Engineer: A proline sits in a loop at the edge of a sheet on our target, the ATP synthase epsilon chain from Bacteria candidate phyla. A helical minibinder of 89 residues is set against that sheet.

Target: MRSKSLSLFKIFYTKQIQMRLKVSTPQKVVYQDEIKSISLPTENGTMTITPNQKPLVTALKPGLIKIHPLDITNRNDYIFSKNEIVISIDKGMVFVDGSIVRIVSSNATTIPSESSNNLLKKKEELEQEIKKIRSQGSIEDLEKYMNKLQKINADITLEKMKELA

Starting binder: DEEEELERAFEKAIEKLEKFAREARRDARRRRRDGDEEEEDREELMEEFEEFLARQVKKVRSSDGDDEERETEEEYLEELLEIFRFLAR

The two are predicted to dock like this:
């Protein structure tokens, strides 16, 4: 009975303090592991998901997700800030059900390869394109360009974190 | 060209899923007030999204990428479908 009771307690305790996260893009799975929590950029602000979260699906805007991993492994594959893994994502969706968290995004950046100067140049070019379409473009076109700007800003922030590490 | 068309299709898939999620949230609030009439509109949206995803799977299967790239892209579309089915419950 003692061994059985300890196994049951461990199983119950584990399910209440961790979740399994998968972050997917069309090209690859960019993160898959057990986590304690995750912070997400939503349309209504930053949302934090913890193990007792009720089931939900919601949209994600381009920005930074911050992952508190259960164990720190593969440190060289990711950028860390304040003990959290930071990943830049484009627009996407999050699905939470029980201890399962799934994020789908059209694009994601784990280790930035472009310099800060190149990212700033891309940002300036995009701002000029937005000016051009403000009176002549459709609302859908403007929204797409604003989302691209949000992603570039997330990438710039991630690159600054990479440089400080 | 064909790679750009696939990228736009993946972006469009996310946009459609976002729109459906917003409408499902609004419809859940209205169902509590208005009853069952909204269920037929939801079923039409479900069929439209599933047909859209089926078309994207066909495009991925006929694309020029290698087998691993196509498999990864198909898995991504299946994840979108799983999320969609959760929303449609």
């Amino acid at each position: 009975m003692r061994s059985k009771s300890l196994s049951l307690f461990k199983i119950f305790y584990t399910k209440q303090i961790q979740m399994r996260l998968k972050v997917s893009t069309p090209q690859k799975v960019v993160y898959q592991d057990e986590i304690k929590s995750i912070s997400l950029p939503t349309e209504n602000g930053t949302m934090t998901i913890t193990p007792n979260q009720k089931p939900l699906v919601t949209a994600l805007k381009p920005g930074l997700i911050k992952i508190h991993p259960l164990d720190i492994t593969n440190r060289n594959d990711y950028i860390f800030s304040k003990n959290e893994i930071v990943i830049s994502i484009d627009k996407g969706m999050v699905f939470v059900d029980g201890s399962i968290v799934r994020i789908v995004s059209s694009n994601a950046t784990t280790i930035p390869s472009e310099s800060s100067n190149n990212l700033l140049k891309k940002k300036e070019e995009l701002e000029q394109e937005i000016k051009k379409i403000r009176s002549q473009g459709s609302i859908e076109d403007l929204e797409k360009y604003m989302n691209k700007l949000q992603k570039i800003n997330a990438d710039i922030t991630l690159e600054k974190m990479k440089e400080l590490a | 060209d064909e790679e750009e068309e696939l990228e736009r299709a993946f972006e469009k898939a996310i946009e459609k899923l976002e729109k459906f999620a917003r409408e499902a949230r609004r419809d859940a609030r209205r169902r509590r007030r208005d009853g069952d009439e909204e269920e037929e509109d939801r079923e039409e949206l479900m069929e439209e999204f599933e047909e859209f995803l089926a078309r994207q799977v066909k495009k991925v299967r006929s694309s020029d990428g290698d087998d691993e790239e196509r498999e990864t892209e198909e898995e991504y579309l299946e994840e979108l479908l799983e999320i969609f089915r959760f929303l449609a419950r």

Analyst: All structures and outcomes here are computed, with each change's effect inferred from a prediction of the interface rather than measured. The proline is the target's P26. Binder helices 1 and 3 flank it and extend across the target's V104, M93, F95 and V57.

Engineer: The first trial is E15D/E18D/Y76F. What happens?

Analyst: It is expected to help, and becomes the working design. On helix 1, D15 keeps the salt bridge to target K91, while D18 gives up its own and moves from target A59 to M93. On helix 3, F76 loses tyrosine's hydrogen bond to the target's S105 backbone but keeps the same packing around P26. That hydroxyl seems dispensable, though no single change can take the credit.

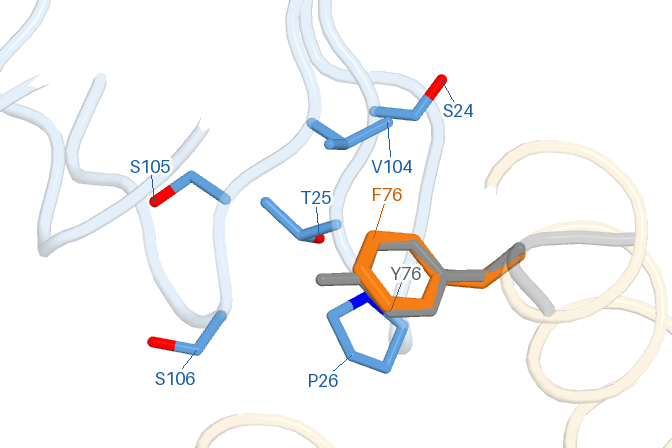
Y76F beside S24, T25, P26, V104 and S105, with the old side chain gray, the new one orange and target residues blue. Dashes in these pictures mark polar contacts in a single prediction; the text follows the consensus of the predictions, so the two can differ.

Engineer: What about E82K/I83L/F86L, all on helix 3?

Analyst: That is expected to hurt badly. K82 replaces a salt bridge to target R102 with a like charge nearby. L83 no longer reaches target V57, and L86 loses the ring's hold on V57 and F95. Repulsion and thinner hydrophobic cover probably both contribute.

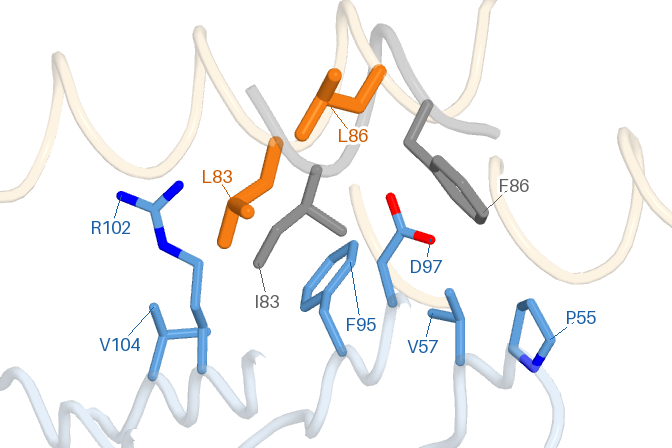
I83L and F86L near target V57, F95, R102 and V104.

Engineer: And L17K/F76M/E79Q?

Analyst: This trial should hurt severely, and the binder has no reliable placement. Judging from the old contacts, K17 puts a charge where helix 1 meets target M93, M76 removes the flat ring against P26, and Q79 on helix 3 cannot form the salt bridge to target K22.

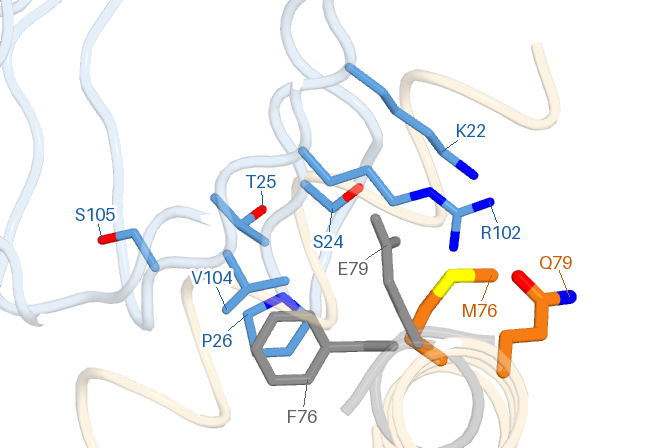
F76M/E79Q overlaid on the earlier pose, near target K22, S24, P26 and V104.

Engineer: How does E11D/L17Y/E73R fare?

Analyst: Expect it to hurt a great deal, with no trustworthy pose to inspect. D11 on helix 1 retains a negative charge that lay near target D90. R73 reverses the charge of a helix 3 residue touching P26. Tyrosine may be too bulky for leucine's place against target M93, but that is only an inference.

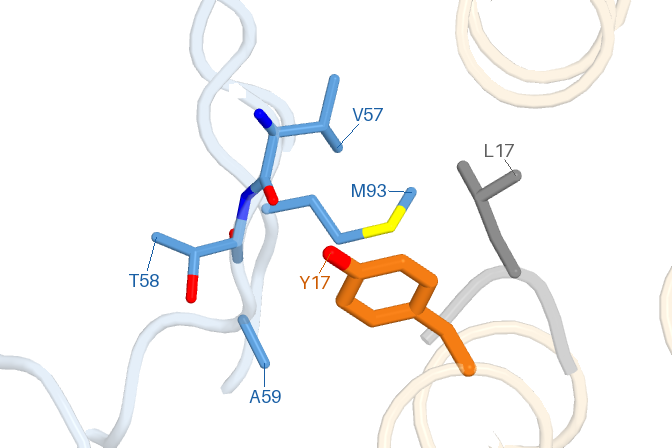
L17Y near target V57, T58, A59 and M93.

Engineer: Next is E11K/R22Q/F76H.

Analyst: The prediction is that it hurts heavily, leaving the docking uncertain. K11 might be expected to suit target D90. However, Q22 gives up helix 1's salt bridge to target E43, and H76 offers P26 a smaller, more polar ring. Those losses could mask any benefit from the lysine.

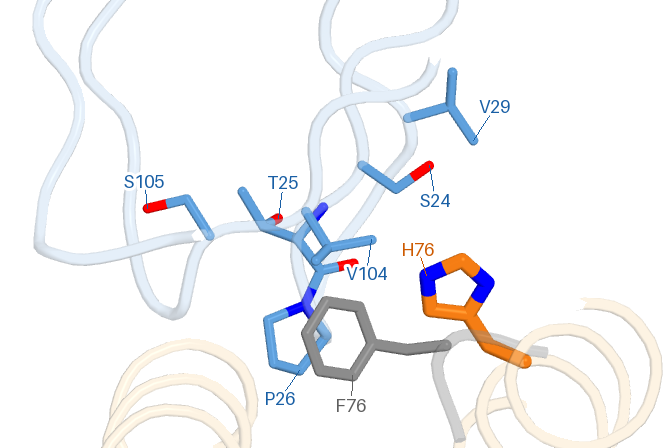
F76H overlaid on the earlier pose, beside target S24, T25, P26 and V104.

Engineer: What does I14R/D18N/F76Q do?

Analyst: It too is expected to hurt sharply, and no firm pose emerges. I14 on helix 1 lies against target G92, S105 and S106, a close fit that may have no room for arginine. N18 removes a charge beside target M93, and Q76 replaces the ring with a polar amide.

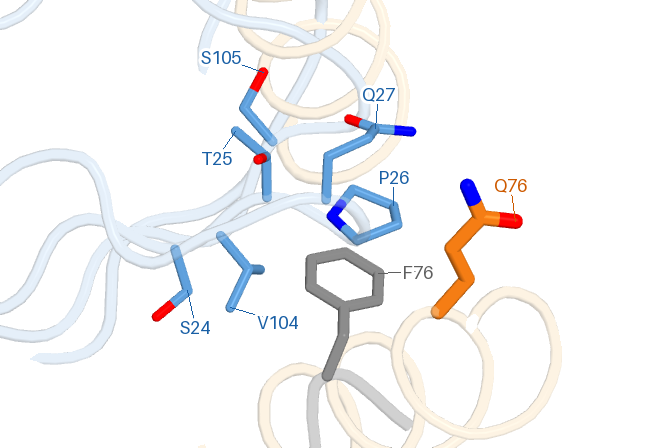
F76Q overlaid on the earlier pose, beside target S24, T25, P26 and V104.

Engineer: And F76Q in different company, as L17V/F76Q/I83F?

Analyst: The combination is predicted to hurt greatly, again without a dependable placement. Besides the missing ring, V17 shortens the reach toward target M93, and F83 may crowd the spot isoleucine fills among target V57, F95 and V104. Being hydrophobic is apparently not enough to rescue the set.

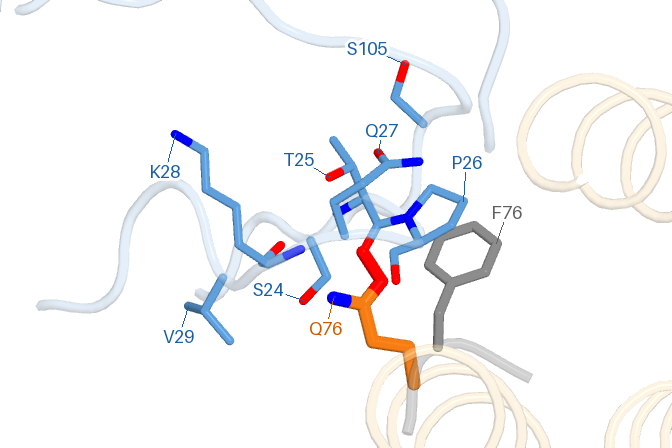
F76Q near target S24, T25, P26 and Q27.

Engineer: How about D15T/F76I/E82D?

Analyst: It should hurt considerably, and the pose is unresolved. T15 cannot form a salt bridge with target K91, and D82 has less reach toward target R102. I76 stays hydrophobic, but a branched side chain probably cannot mimic a flat ring against proline.

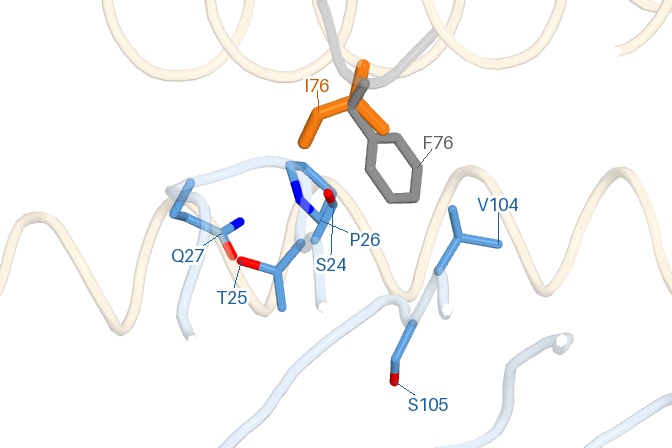
F76I overlaid on the earlier pose, beside target T25, P26, V104 and S105.

Engineer: What comes of F10E/F76Y/L80D?

Analyst: This is expected to hurt badly, with no convincing arrangement of the chains. Y76 merely restores the starting residue, so suspicion falls on the acids. F10 on helix 1 rests against target P26, and L80 on helix 3 against V104. Burying charges at either nonpolar contact would be costly.

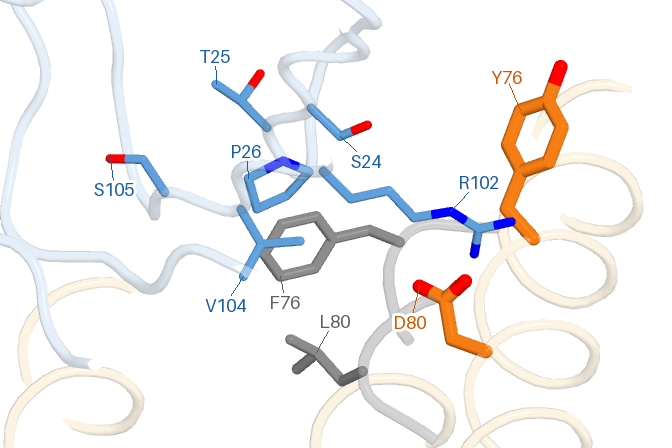
F76Y/L80D overlaid on the earlier pose, near target P26, V104 and S105.

Engineer: Now I14Q/F76V/I83R.

Analyst: The models expect it to hurt severely and cannot settle on a pose. Q14 makes the contact at target G92 polar, V76 leaves little to cover P26, and R83 brings a charge to the hydrophobic V57, F95 and V104. Any of these could be responsible.

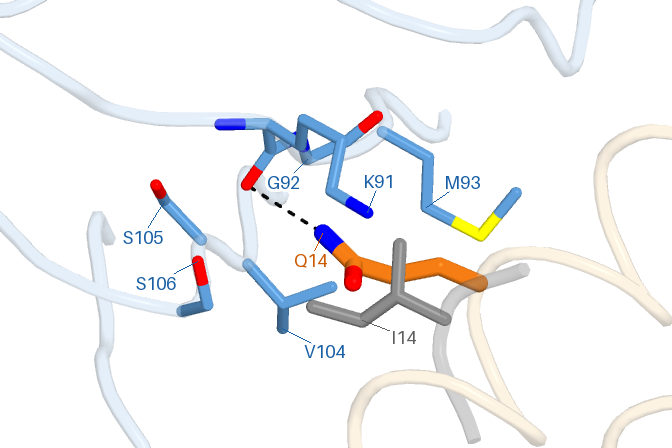
I14Q near target K91, G92, M93 and S106.

Engineer: What about F10M/E82I/F86Y?

Analyst: These changes are expected to help, and they join the working design. M10 still touches target P26, and binder L6 now does too. I82 trades the salt bridge with target R102 for packing against R102 and F95. Y86 keeps V57 and F95 and adds target P55. Broader cover of this hydrophobic patch plausibly explains the gain, though the changes are not separated.

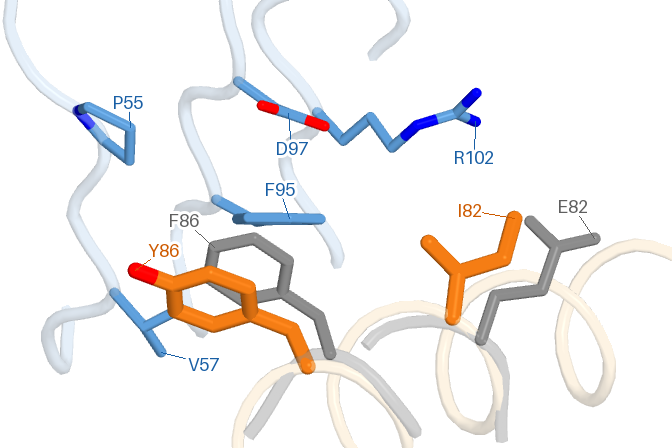
F86Y and E82I against target P55, V57, F95 and R102.

Engineer: From there, A21S/R33K/T72G?

Analyst: That is expected to hurt. Position 21 on helix 1 only grazes the target either way, and position 33, in a binder loop, makes no lasting contact. T72 on helix 3 rests on target Q27 and K28, whereas glycine just brushes P26. Lost packing and glycine's tendency to loosen a helix are the likely costs.

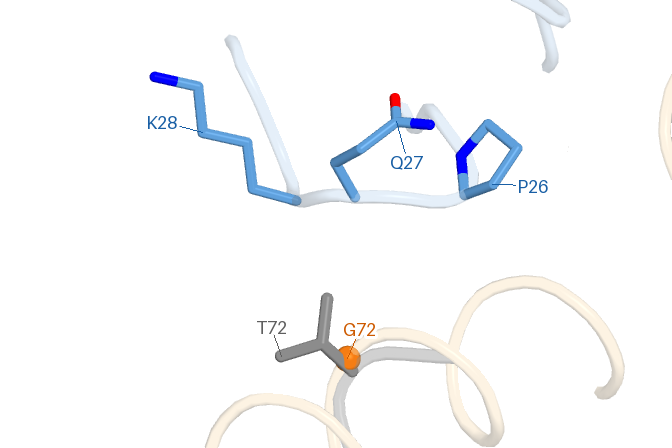
T72G beside target P26, Q27 and K28.

Engineer: And E7Q/E40R/T72G?

Analyst: It also looks set to hurt. On helix 1, Q7 removes a like charge near target D90 and hydrogen-bonds to the S106 backbone, but loses glutamate's packing on S106 and N107. Position 40 on helix 2 stays clear of the target. Binder E73 gains a backbone hydrogen bond to P26, while L6 loses its contact there. G72 again forfeits threonine's packing, which strengthens the case against it without proving it.

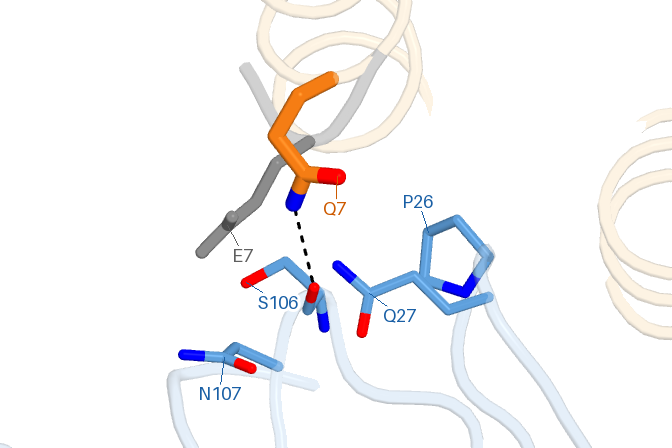
E7Q near target P26, Q27, S106 and N107.

Engineer: What is the effect of R25D/R26K/R42A?

Analyst: No real difference is expected, so the working design stays. Binder R25 on helix 1 only skims target V57 by now, and D25 loses even that. Binder positions 26, on the same helix, and 42, on helix 2, have no persistent target contact before or after, which fits the indifference.

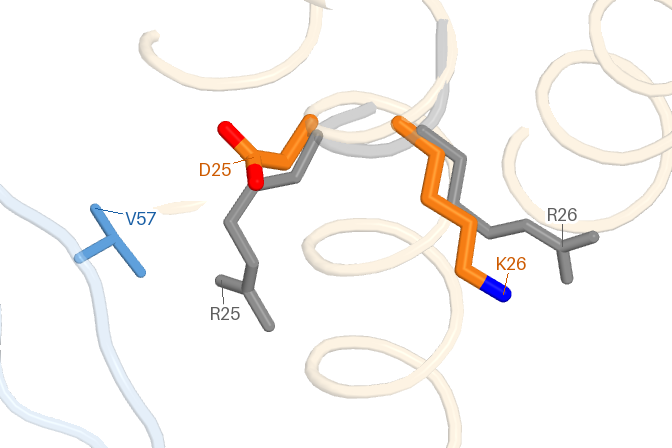
R25D and R26K near target V57.

Engineer: How does L6V/R22P/T72D turn out?

Analyst: It is predicted to hurt a lot, and the placement becomes unreliable. V6 has less reach toward target P26, and D72 alters the contact with Q27 and K28. Proline at binder position 22 removes the salt bridge to target E43 and probably disrupts helix 1.

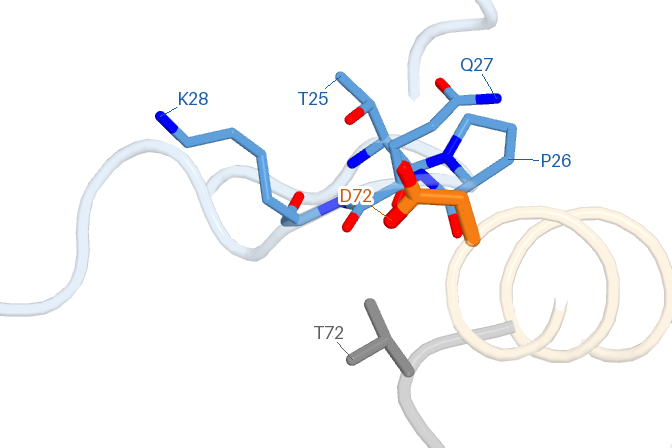
T72D overlaid on the earlier pose, beside target P26, Q27 and K28.

Engineer: And R22H/T72L/F76Y?

Analyst: Expect this to hurt greatly. L72 and Y76 touch the same target residues as their predecessors, while H22 loses the bridge to target E43. That loss is a candidate, since every trial replacing binder R22 fares badly, but the contacts alone hardly explain so large a drop.

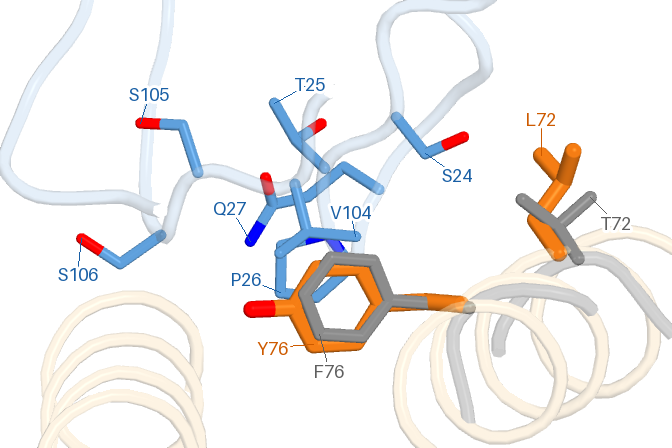
F76Y and T72L beside target T25, P26, Q27 and V104.

Engineer: Which design is best overall?

Analyst: The one carrying E15D/E18D/Y76F and F10M/E82I/F86Y. It is predicted to be far better than the start, with a confidently modelled interface.

Final binder: DEEEELERAMEKAIDKLDKFAREARRDARRRRRDGDEEEEDREELMEEFEEFLARQVKKVRSSDGDDEERETEEEFLEELLIIFRYLAR

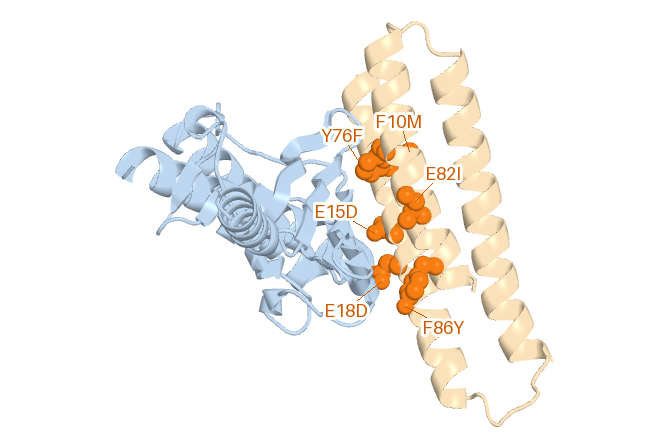
The final complex, with the target pale blue, the binder pale orange and side chains that differ from the start as orange spheres.

Engineer: So what does this target want from a binder?

Analyst: The predictions favor nonpolar cover for its P26 loop and neighboring strands, with the caveat that every trial makes several changes at once. Around P26, they favor phenylalanine at binder position 76, supported by L6 and M10, with T72 against target Q27 and K28. Across the sheet, they favor binder I14 at G92, L17 at M93 and L80 at V104, with I82, I83, Y86 and L87 covering the V57 and F95 patch.

At the rim, they favor complementary charges: binder D15 for target K91, E75 and E79 for target K22, and binder R22 for target E43. They argue against charges in the hydrophobic center, a non-aromatic or polar replacement for F76, lysine facing target R102, and glycine or proline in the contacting helices.